The target is a thioredoxin family protein from Chromatium okenii.

Target sequence: MKNVKILGTGCRNCQTTRNLVEEVAKAKGVIIELEKVEKIEDIMRYRILATPGVVIDGVVVHSGGIPERGTVERWFE

Starting antibody Fv, with VH and VL each numbered sequentially: VH: QVQLQQPGADLVRPGVSVKLSCKASGYTFSGSQMNWVKQRPGQGLEWIGMITSKIGFIRLSQKFKDKATLTVDKSSSTAYMQLSSPTSEDSAVYYCARGDKEDNLIDYWGQGTLVTVSA VL: DIVLTQSPASLTVSLGQRATISCRASKSLSFMDLSILEWYQQKPGQPPKLLIYRTSDLASGIPARFSGSGSRTDFTLTINPVEADDVATYYCQQDINNRATFGGGTKLEIK

In silico complex, binder last:
Amino acid sequence: MKNVKILGTGCRNCQTTRNLVEEVAKAKGVIIELEKVEKIEDIMRYRILATPGVVIDGVVVHSGGIPERGTVERWFE
Amino acid sequence: QVQLQQPGADLVRPGVSVKLSCKASGYTFSGSQMNWVKQRPGQGLEWIGMITSKIGFIRLSQKFKDKATLTVDKSSSTAYMQLSSPTSEDSAVYYCARGDKEDNLIDYWGQGTLVTVSA
Amino acid sequence: DIVLTQSPASLTVSLGQRATISCRASKSLSFMDLSILEWYQQKPGQPPKLLIYRTSDLASGIPARFSGSGSRTDFTLTINPVEADDVATYYCQQDINNRATFGGGTKLEIK
Repeated sequence: MKNVKILGTGCRNCQTTRNLVEEVAKAKGVIIELEKVEKIEDIMRYRILATPGVVIDGVVVHSGGIPERGTVERWFE
Repeated sequence: QVQLQQPGADLVRPGVSVKLSCKASGYTFSGSQMNWVKQRPGQGLEWIGMITSKIGFIRLSQKFKDKATLTVDKSSSTAYMQLSSPTSEDSAVYYCARGDKEDNLIDYWGQGTLVTVSA
Repeated sequence: DIVLTQSPASLTVSLGQRATISCRASKSLSFMDLSILEWYQQKPGQPPKLLIYRTSDLASGIPARFSGSGSRTDFTLTINPVEADDVATYYCQQDINNRATFGGGTKLEIK
């Protein structure tokens, strides 16, 4: 089971990114534990320069804009 | 208390791959990341890359993308770095260093392994 | 990669004086007007030791005579007053998007 964090202050791009990650994980049969990180001081711990951020098991795999689906698919295989 | 145990030295023949170990204790290995850092004698620190202990996710510096291979063995709480095709330029001290799970803040370092690639 | 350029390469100060070490990043390290940079101390024959994280926060056990400041691309480590135990090489480090880089180092000596 992968821990996935969506970093962002609740913006529309952040919500879209969350939905894409959930959809792809489901399509790939990967069980994830998804968490939203919305407080600025908590987001800063992940060392990104733009939101939305995506963190998988402590690694920043994406920052800034909505990731492409192909990119998201590679996070889970 | 957190400890990262590395062998003190390793003598390596040119072109023969070497695998360096870093045994962790005193914390939950799967809840952290392991960084590797190179330091040539009298030189500065170069980040090689990192690996997550839980799922083995790897991030490598571009300079080391074709030189270093990072692995973990969760059952022994040990991280490994393999150097491929070593040359004299690979002679250095290699540190492992723990990164915090949440922000990869590097807070604990091993004592380092001195790798010497014989001419 | 984000390049960190430290200056000076070496610095000699008297005991009790102030030492100032600069680190310049090739790209802004700011997020929402907050910038994140780390400082490490390395004494001869030892691994590096964390001094400062998040630009200005002291790591556990580090005396208050160490301080960090800066934003965006320009960061400073200040040691005031300098003590004999501070003879070491100092490195700045950033870790944006889990791609760490270190500065080239600044060697501090006491005259």

All structures and changes in binding described here come from prediction, not measurement.

## VH T52A

VH T52, in CDR-H2, rests against target V59. Will the target be bound less tightly after T52A?

No, about equally tightly, by prediction, so the starting design remains the incumbent, the best so far. Alanine still reaches target V59, and contacts gained and lost elsewhere may cancel.

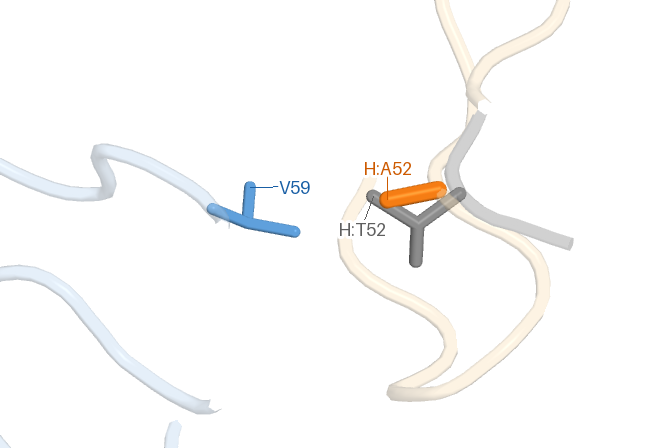
VH T52A beside target V59, with the old binder laid onto the new pose: old side chain gray, new one orange, target blue. In every panel, a dashed line is a polar contact in that particular model; the description keeps to bonds found in a majority of the models.

## VH Q33V with VL L29M, I36F and D95L

VL I36 lies against target M44 and R47. VH Q33 only grazes target D57 to V59, as VL L29 does target L49 and VL D95 target R47. Do these mutations disrupt association?

No, predicted association improves, and all four are carried forward. VL F36 keeps both partners, and VL L95 now presses on target R47. More nonpolar surface around that arginine's stalk may help, though no mutation can be credited alone.

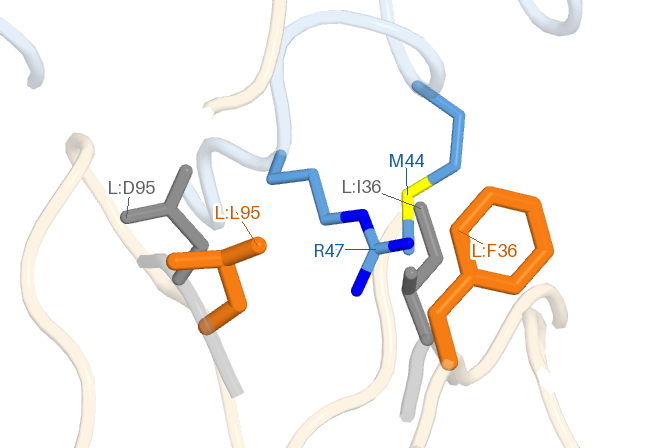
VL I36F and D95L with target M44 and R47.

## VL L34Y

VL L34, in CDR-L1, contacts target M44. How does L34Y rate as a change to binding?

Most likely neutral, and the incumbent stays. Tyrosine adds target I40, but VL F31 loses target M44, possibly offsetting the gain.

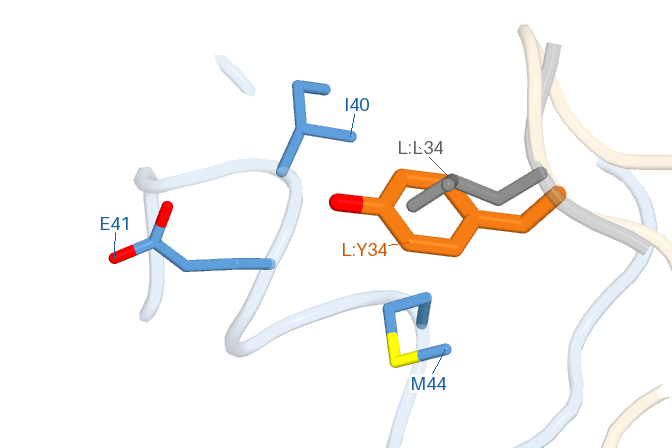
VL L34Y with target I40, E41 and M44.

## VL L34I and N98I

VL L34 touches target M44, while VL N98, in CDR-L3, skims target V59 and V60. Does isoleucine at both positions help, hurt or do neither?

It is predicted to hurt, and the variant is dropped. VL I34 keeps target M44 and VL I98 settles against target V60, so the contacts do not explain the decline.

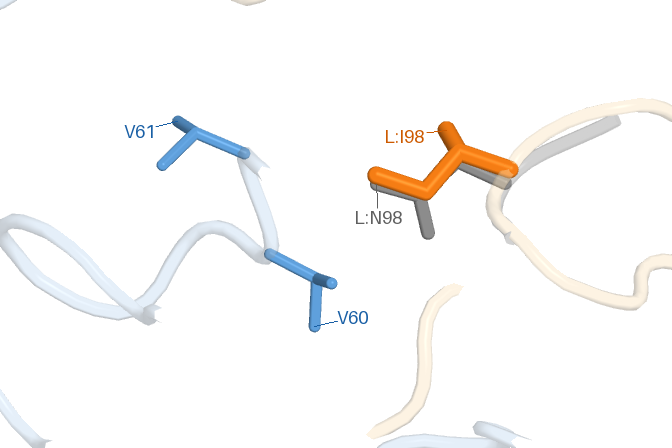
VL N98I near target V60 and V61, with the old binder laid onto the new pose.

## VH I55Q and VL R54P

VH I55 leans on target D57, and VL R54 sits near the like charges of target R45 and R47. Would this variant improve on the incumbent?

No, it is a predicted setback. VH Q55 still meets target D57 and proline removes the charge clash, but VL F36 loses target M44. Proline may distort CDR-L2, or glutamine may be too polar for its site.

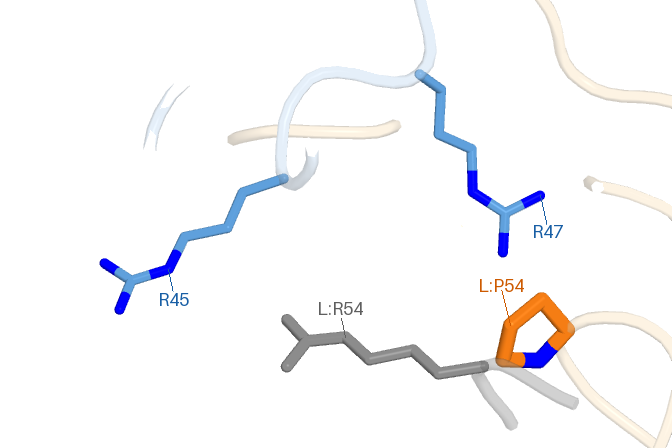
VL R54P with target R45 and R47.

## VL E38N

VL E38 forms a salt bridge with target R47. Will the target be held less tightly after E38N?

Yes, far less tightly, according to the prediction, so glutamate stays. The variant cannot be reliably placed on the target. Asparagine is shorter and uncharged, which suggests that the salt bridge anchors the complex.

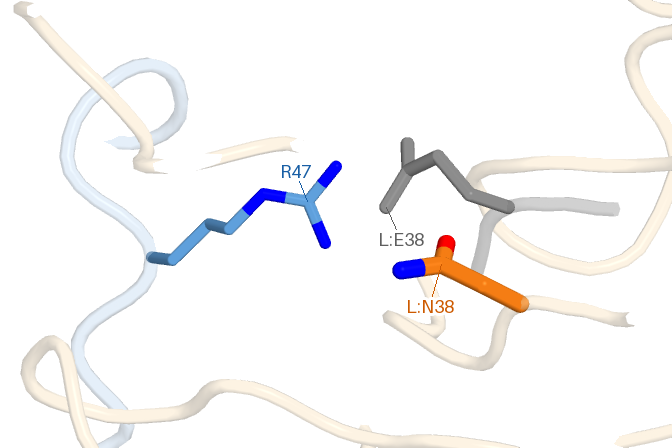
VL E38N with target R47.

## VH D103L with VL F36D, L95P and N98H

VH D103 makes a salt bridge to target R47, which VL F36 and L95 also touch. VL F36 meets target M44 too, and VL N98 brushes target V59 and V60. Do these mutations disrupt association?

Yes, modelled association suffers, and none is kept. VL H98 fits closer to both valines, but the VH D103 salt bridge disappears and VL D36 misses target M44. Losing the aromatic ring or constraining CDR-L3 with proline could contribute.

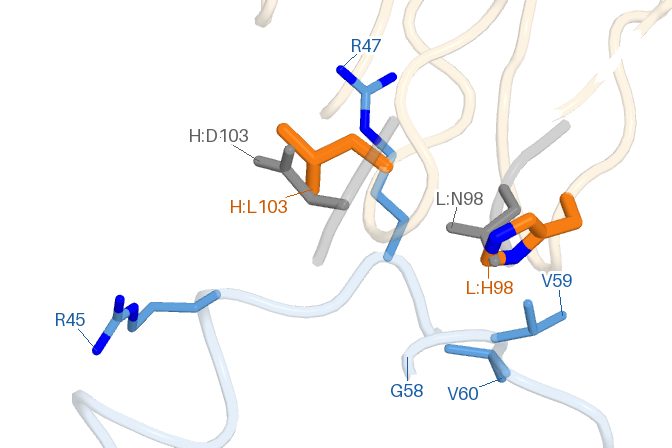
VL N98H and VH D103L with target R45, R47, V59 and V60.

## VH T52A on the current incumbent

VH T52 still rests on target V59, now in a binder carrying four mutations. How does T52A rate here?

Most likely beneficial, and it joins the incumbent. Alanine keeps the contact, while VH K54 reaches target D57 and VH I55 adds target I56 and V59. A smaller residue may let CDR-H2 settle closer. Since it was neutral earlier, its value appears to depend on the surrounding sequence.

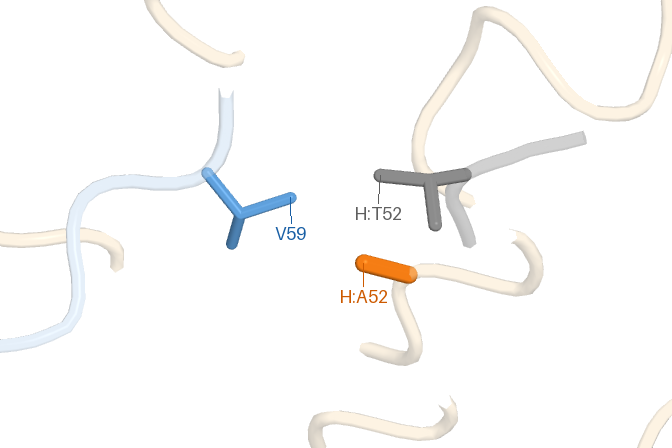
VH T52A with target V59.

## VH K54N and R59F

VH K54 lies against target D57, and VH R59 hydrogen-bonds to the backbone of target V61. Does this pair of mutations help, hurt or do neither?

It hurts predicted binding and is set aside. VH N54 bonds to the backbone of target D57, but VH F59 only rests on target V61, and VL N97 loses its backbone bond to target R47. Those lost hydrogen bonds may outweigh the gains.

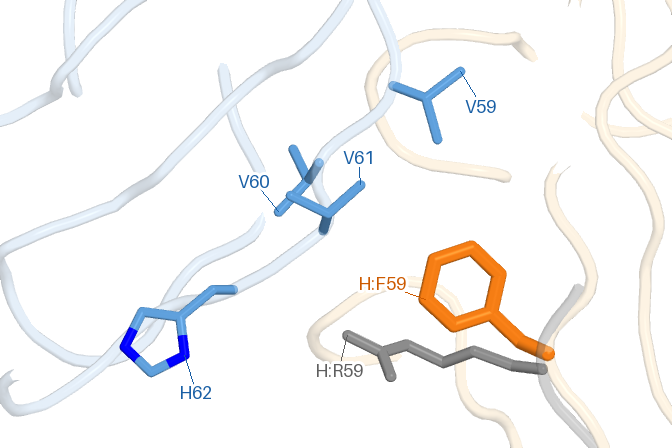
VH R59F with target V59, V60, V61 and H62.

## VH K101L

VH K101, in CDR-H3, scarcely reaches target G58. Would swapping the incumbent for the K101L variant be an improvement?

Yes, a predicted improvement, and it is adopted. Leucine covers target G58 and V59, and its backbone bonds to target R45. VH N104 also gains contacts with target R45 and R47. A nonpolar side chain probably suits the glycine and valine patch better than a charge.

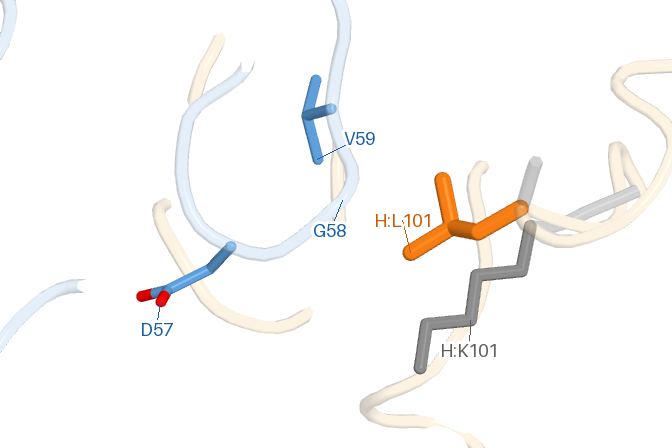
VH K101L with target D57, G58 and V59.

## VH K54F, L101G, N104G and L105A

VH K54 touches target D57, VH L101 engages target R45, G58 and V59, VH N104 bonds to target R45 and R47, and VH L105 grazes target R47. Will these mutations loosen binding?

Yes, computed binding is weaker, and the incumbent stands. VH F54 finds target V59 and VH A105 remains peripheral, while both glycines largely let go. They plausibly cost packing and make CDR-H3 floppier, though the individual effects cannot be separated.

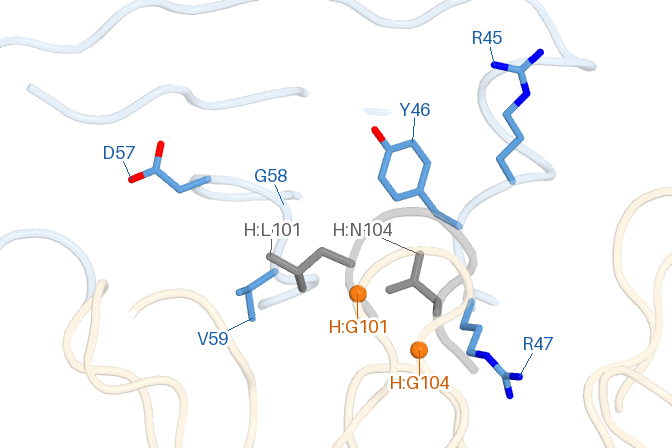
VH L101G and N104G with target R45, R47, G58 and V59.

## VH F57R and L105M with VL L95R and N97F

VH F57 covers target V59 and V61, and VH L105 skims target R47. The backbones of VL L95 and N97 bond to that arginine, and VL N97 also bonds to target S63. Do these mutations disrupt association?

Yes, severely, in the prediction, and all are discarded. No dependable structure emerges, so explanations are tentative. The variant could put a charge on the valines, crowd target R47 with another arginine and forfeit the serine hydrogen bond.

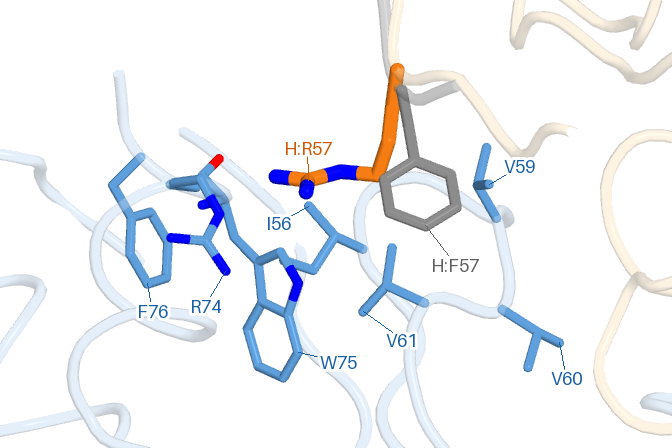
VH F57R near target V59, V61 and W75, with the variant laid onto the earlier design's pose.

## VL M32F and L34Y

In CDR-L1, VL M32 contacts target I40 and VL L34 contacts target M44. How do M32F and L34Y rate together?

Beneficial, most likely, and both are kept. Both rings meet target I40, as VL F31 now does, and VL Y34 retains target M44. VH E102 gains a salt bridge to target R45. An aromatic cluster seems to suit this helix. VL L34Y alone was neutral in an earlier incumbent, hinting that VL F32 or the pairing matters.

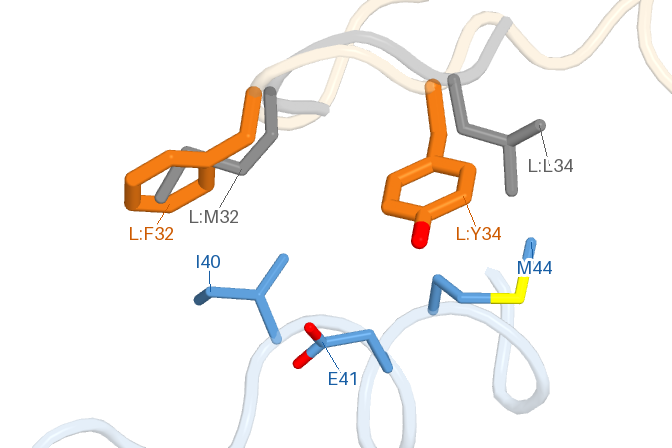
VL L34Y and M32F with target I40, E41 and M44.

## VH F57P and VL F32G

VH F57 spans target V59 and V61, while VL F32 sits on target I40. Does replacing these rings help, hurt or do neither?

It hurts predicted binding greatly, so both rings stay. Proline keeps only target V59, glycine makes no lasting contact, and VH A52, K54 and I55 each lose a partner. Reduced hydrophobic cover on both patches is a likely cause, perhaps with a distorted CDR-H2.

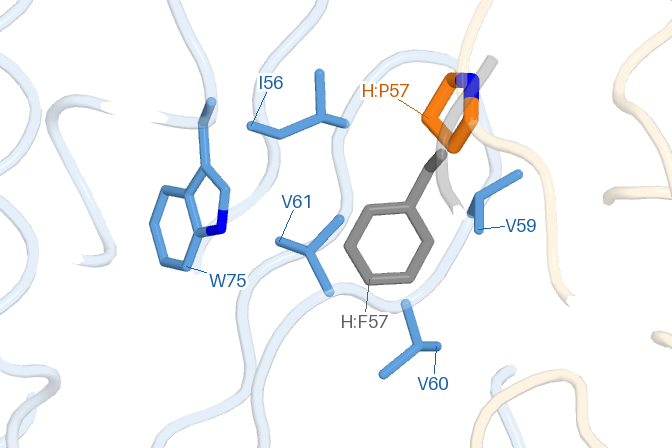
VH F57P with target V59, V61 and W75.

## VH I55Y

VH I55 nestles against target I56, D57 and V59. Would the I55Y variant improve on the incumbent?

No, it is a large predicted setback. Tyrosine retains only target D57, and VH K54, R59 and L101 lose contacts too. The ring is probably too bulky for the space that isoleucine fills.

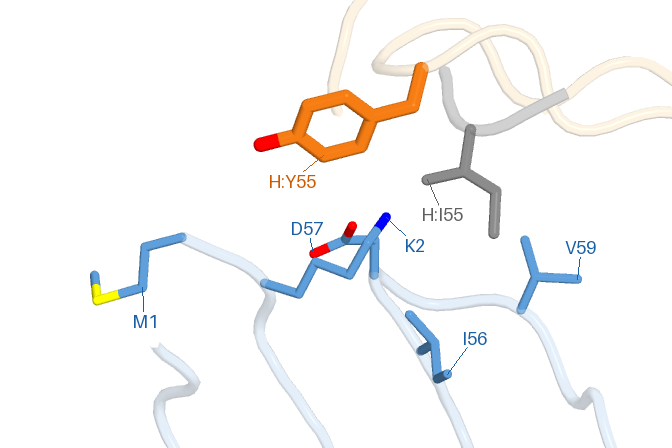
VH I55Y with target I56, D57 and V59.

## VH D103T

VH D103 now only brushes target R45 and R47. Will the target be bound less tightly after D103T?

No, about equally tightly, as modelled, and the incumbent is retained. Threonine is just as peripheral, suggesting that this charge matters little in the present arrangement.

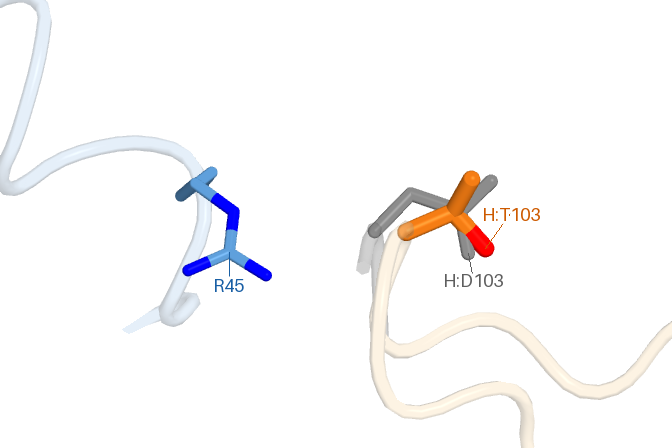
VH D103T with target R45.

## Which design comes out best?

The best design carries VH Q33V, T52A and K101L with VL L29M, M32F, L34Y, I36F and D95L. It is predicted to bind far better than the start, with a confidently modelled interface.

Its sequence: VH: QVQLQQPGADLVRPGVSVKLSCKASGYTFSGSVMNWVKQRPGQGLEWIGMIASKIGFIRLSQKFKDKATLTVDKSSSTAYMQLSSPTSEDSAVYYCARGDLEDNLIDYWGQGTLVTVSA VL: DIVLTQSPASLTVSLGQRATISCRASKSMSFFDYSFLEWYQQKPGQPPKLLIYRTSDLASGIPARFSGSGSRTDFTLTINPVEADDVATYYCQQLINNRATFGGGTKLEIK

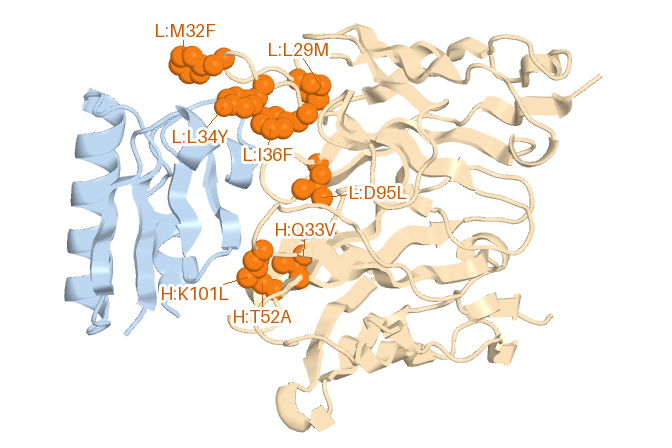
The whole final complex, with the target pale blue, the binder pale orange and side chains that differ from the start as orange spheres.

## What does this target want from a binder?

Around target R47, the predictions favor an acidic partner at VL 38, nonpolar neighbors at VL 36 and 95, and backbone hydrogen bonding from VL N97. Over the hydrophobic surface of target I40, I43, M44 and L49, they favor an aromatic CDR-L1, with VL F31, F32, Y34 and F36.

On the strand bearing target V59 and V61, they favor nonpolar residues of the right size: alanine at VH 52, isoleucine at VH 55, phenylalanine at VH 57 and leucine at VH 101. Polar VH R59 and N104 add hydrogen bonds to the target's backbone.

They argue most directly against losing the charge at VL 38 or putting a bulky ring at VH 55. Variants with several mutations also caution against glycine or proline at contact positions, and against positive charge on the valines or beside target R47.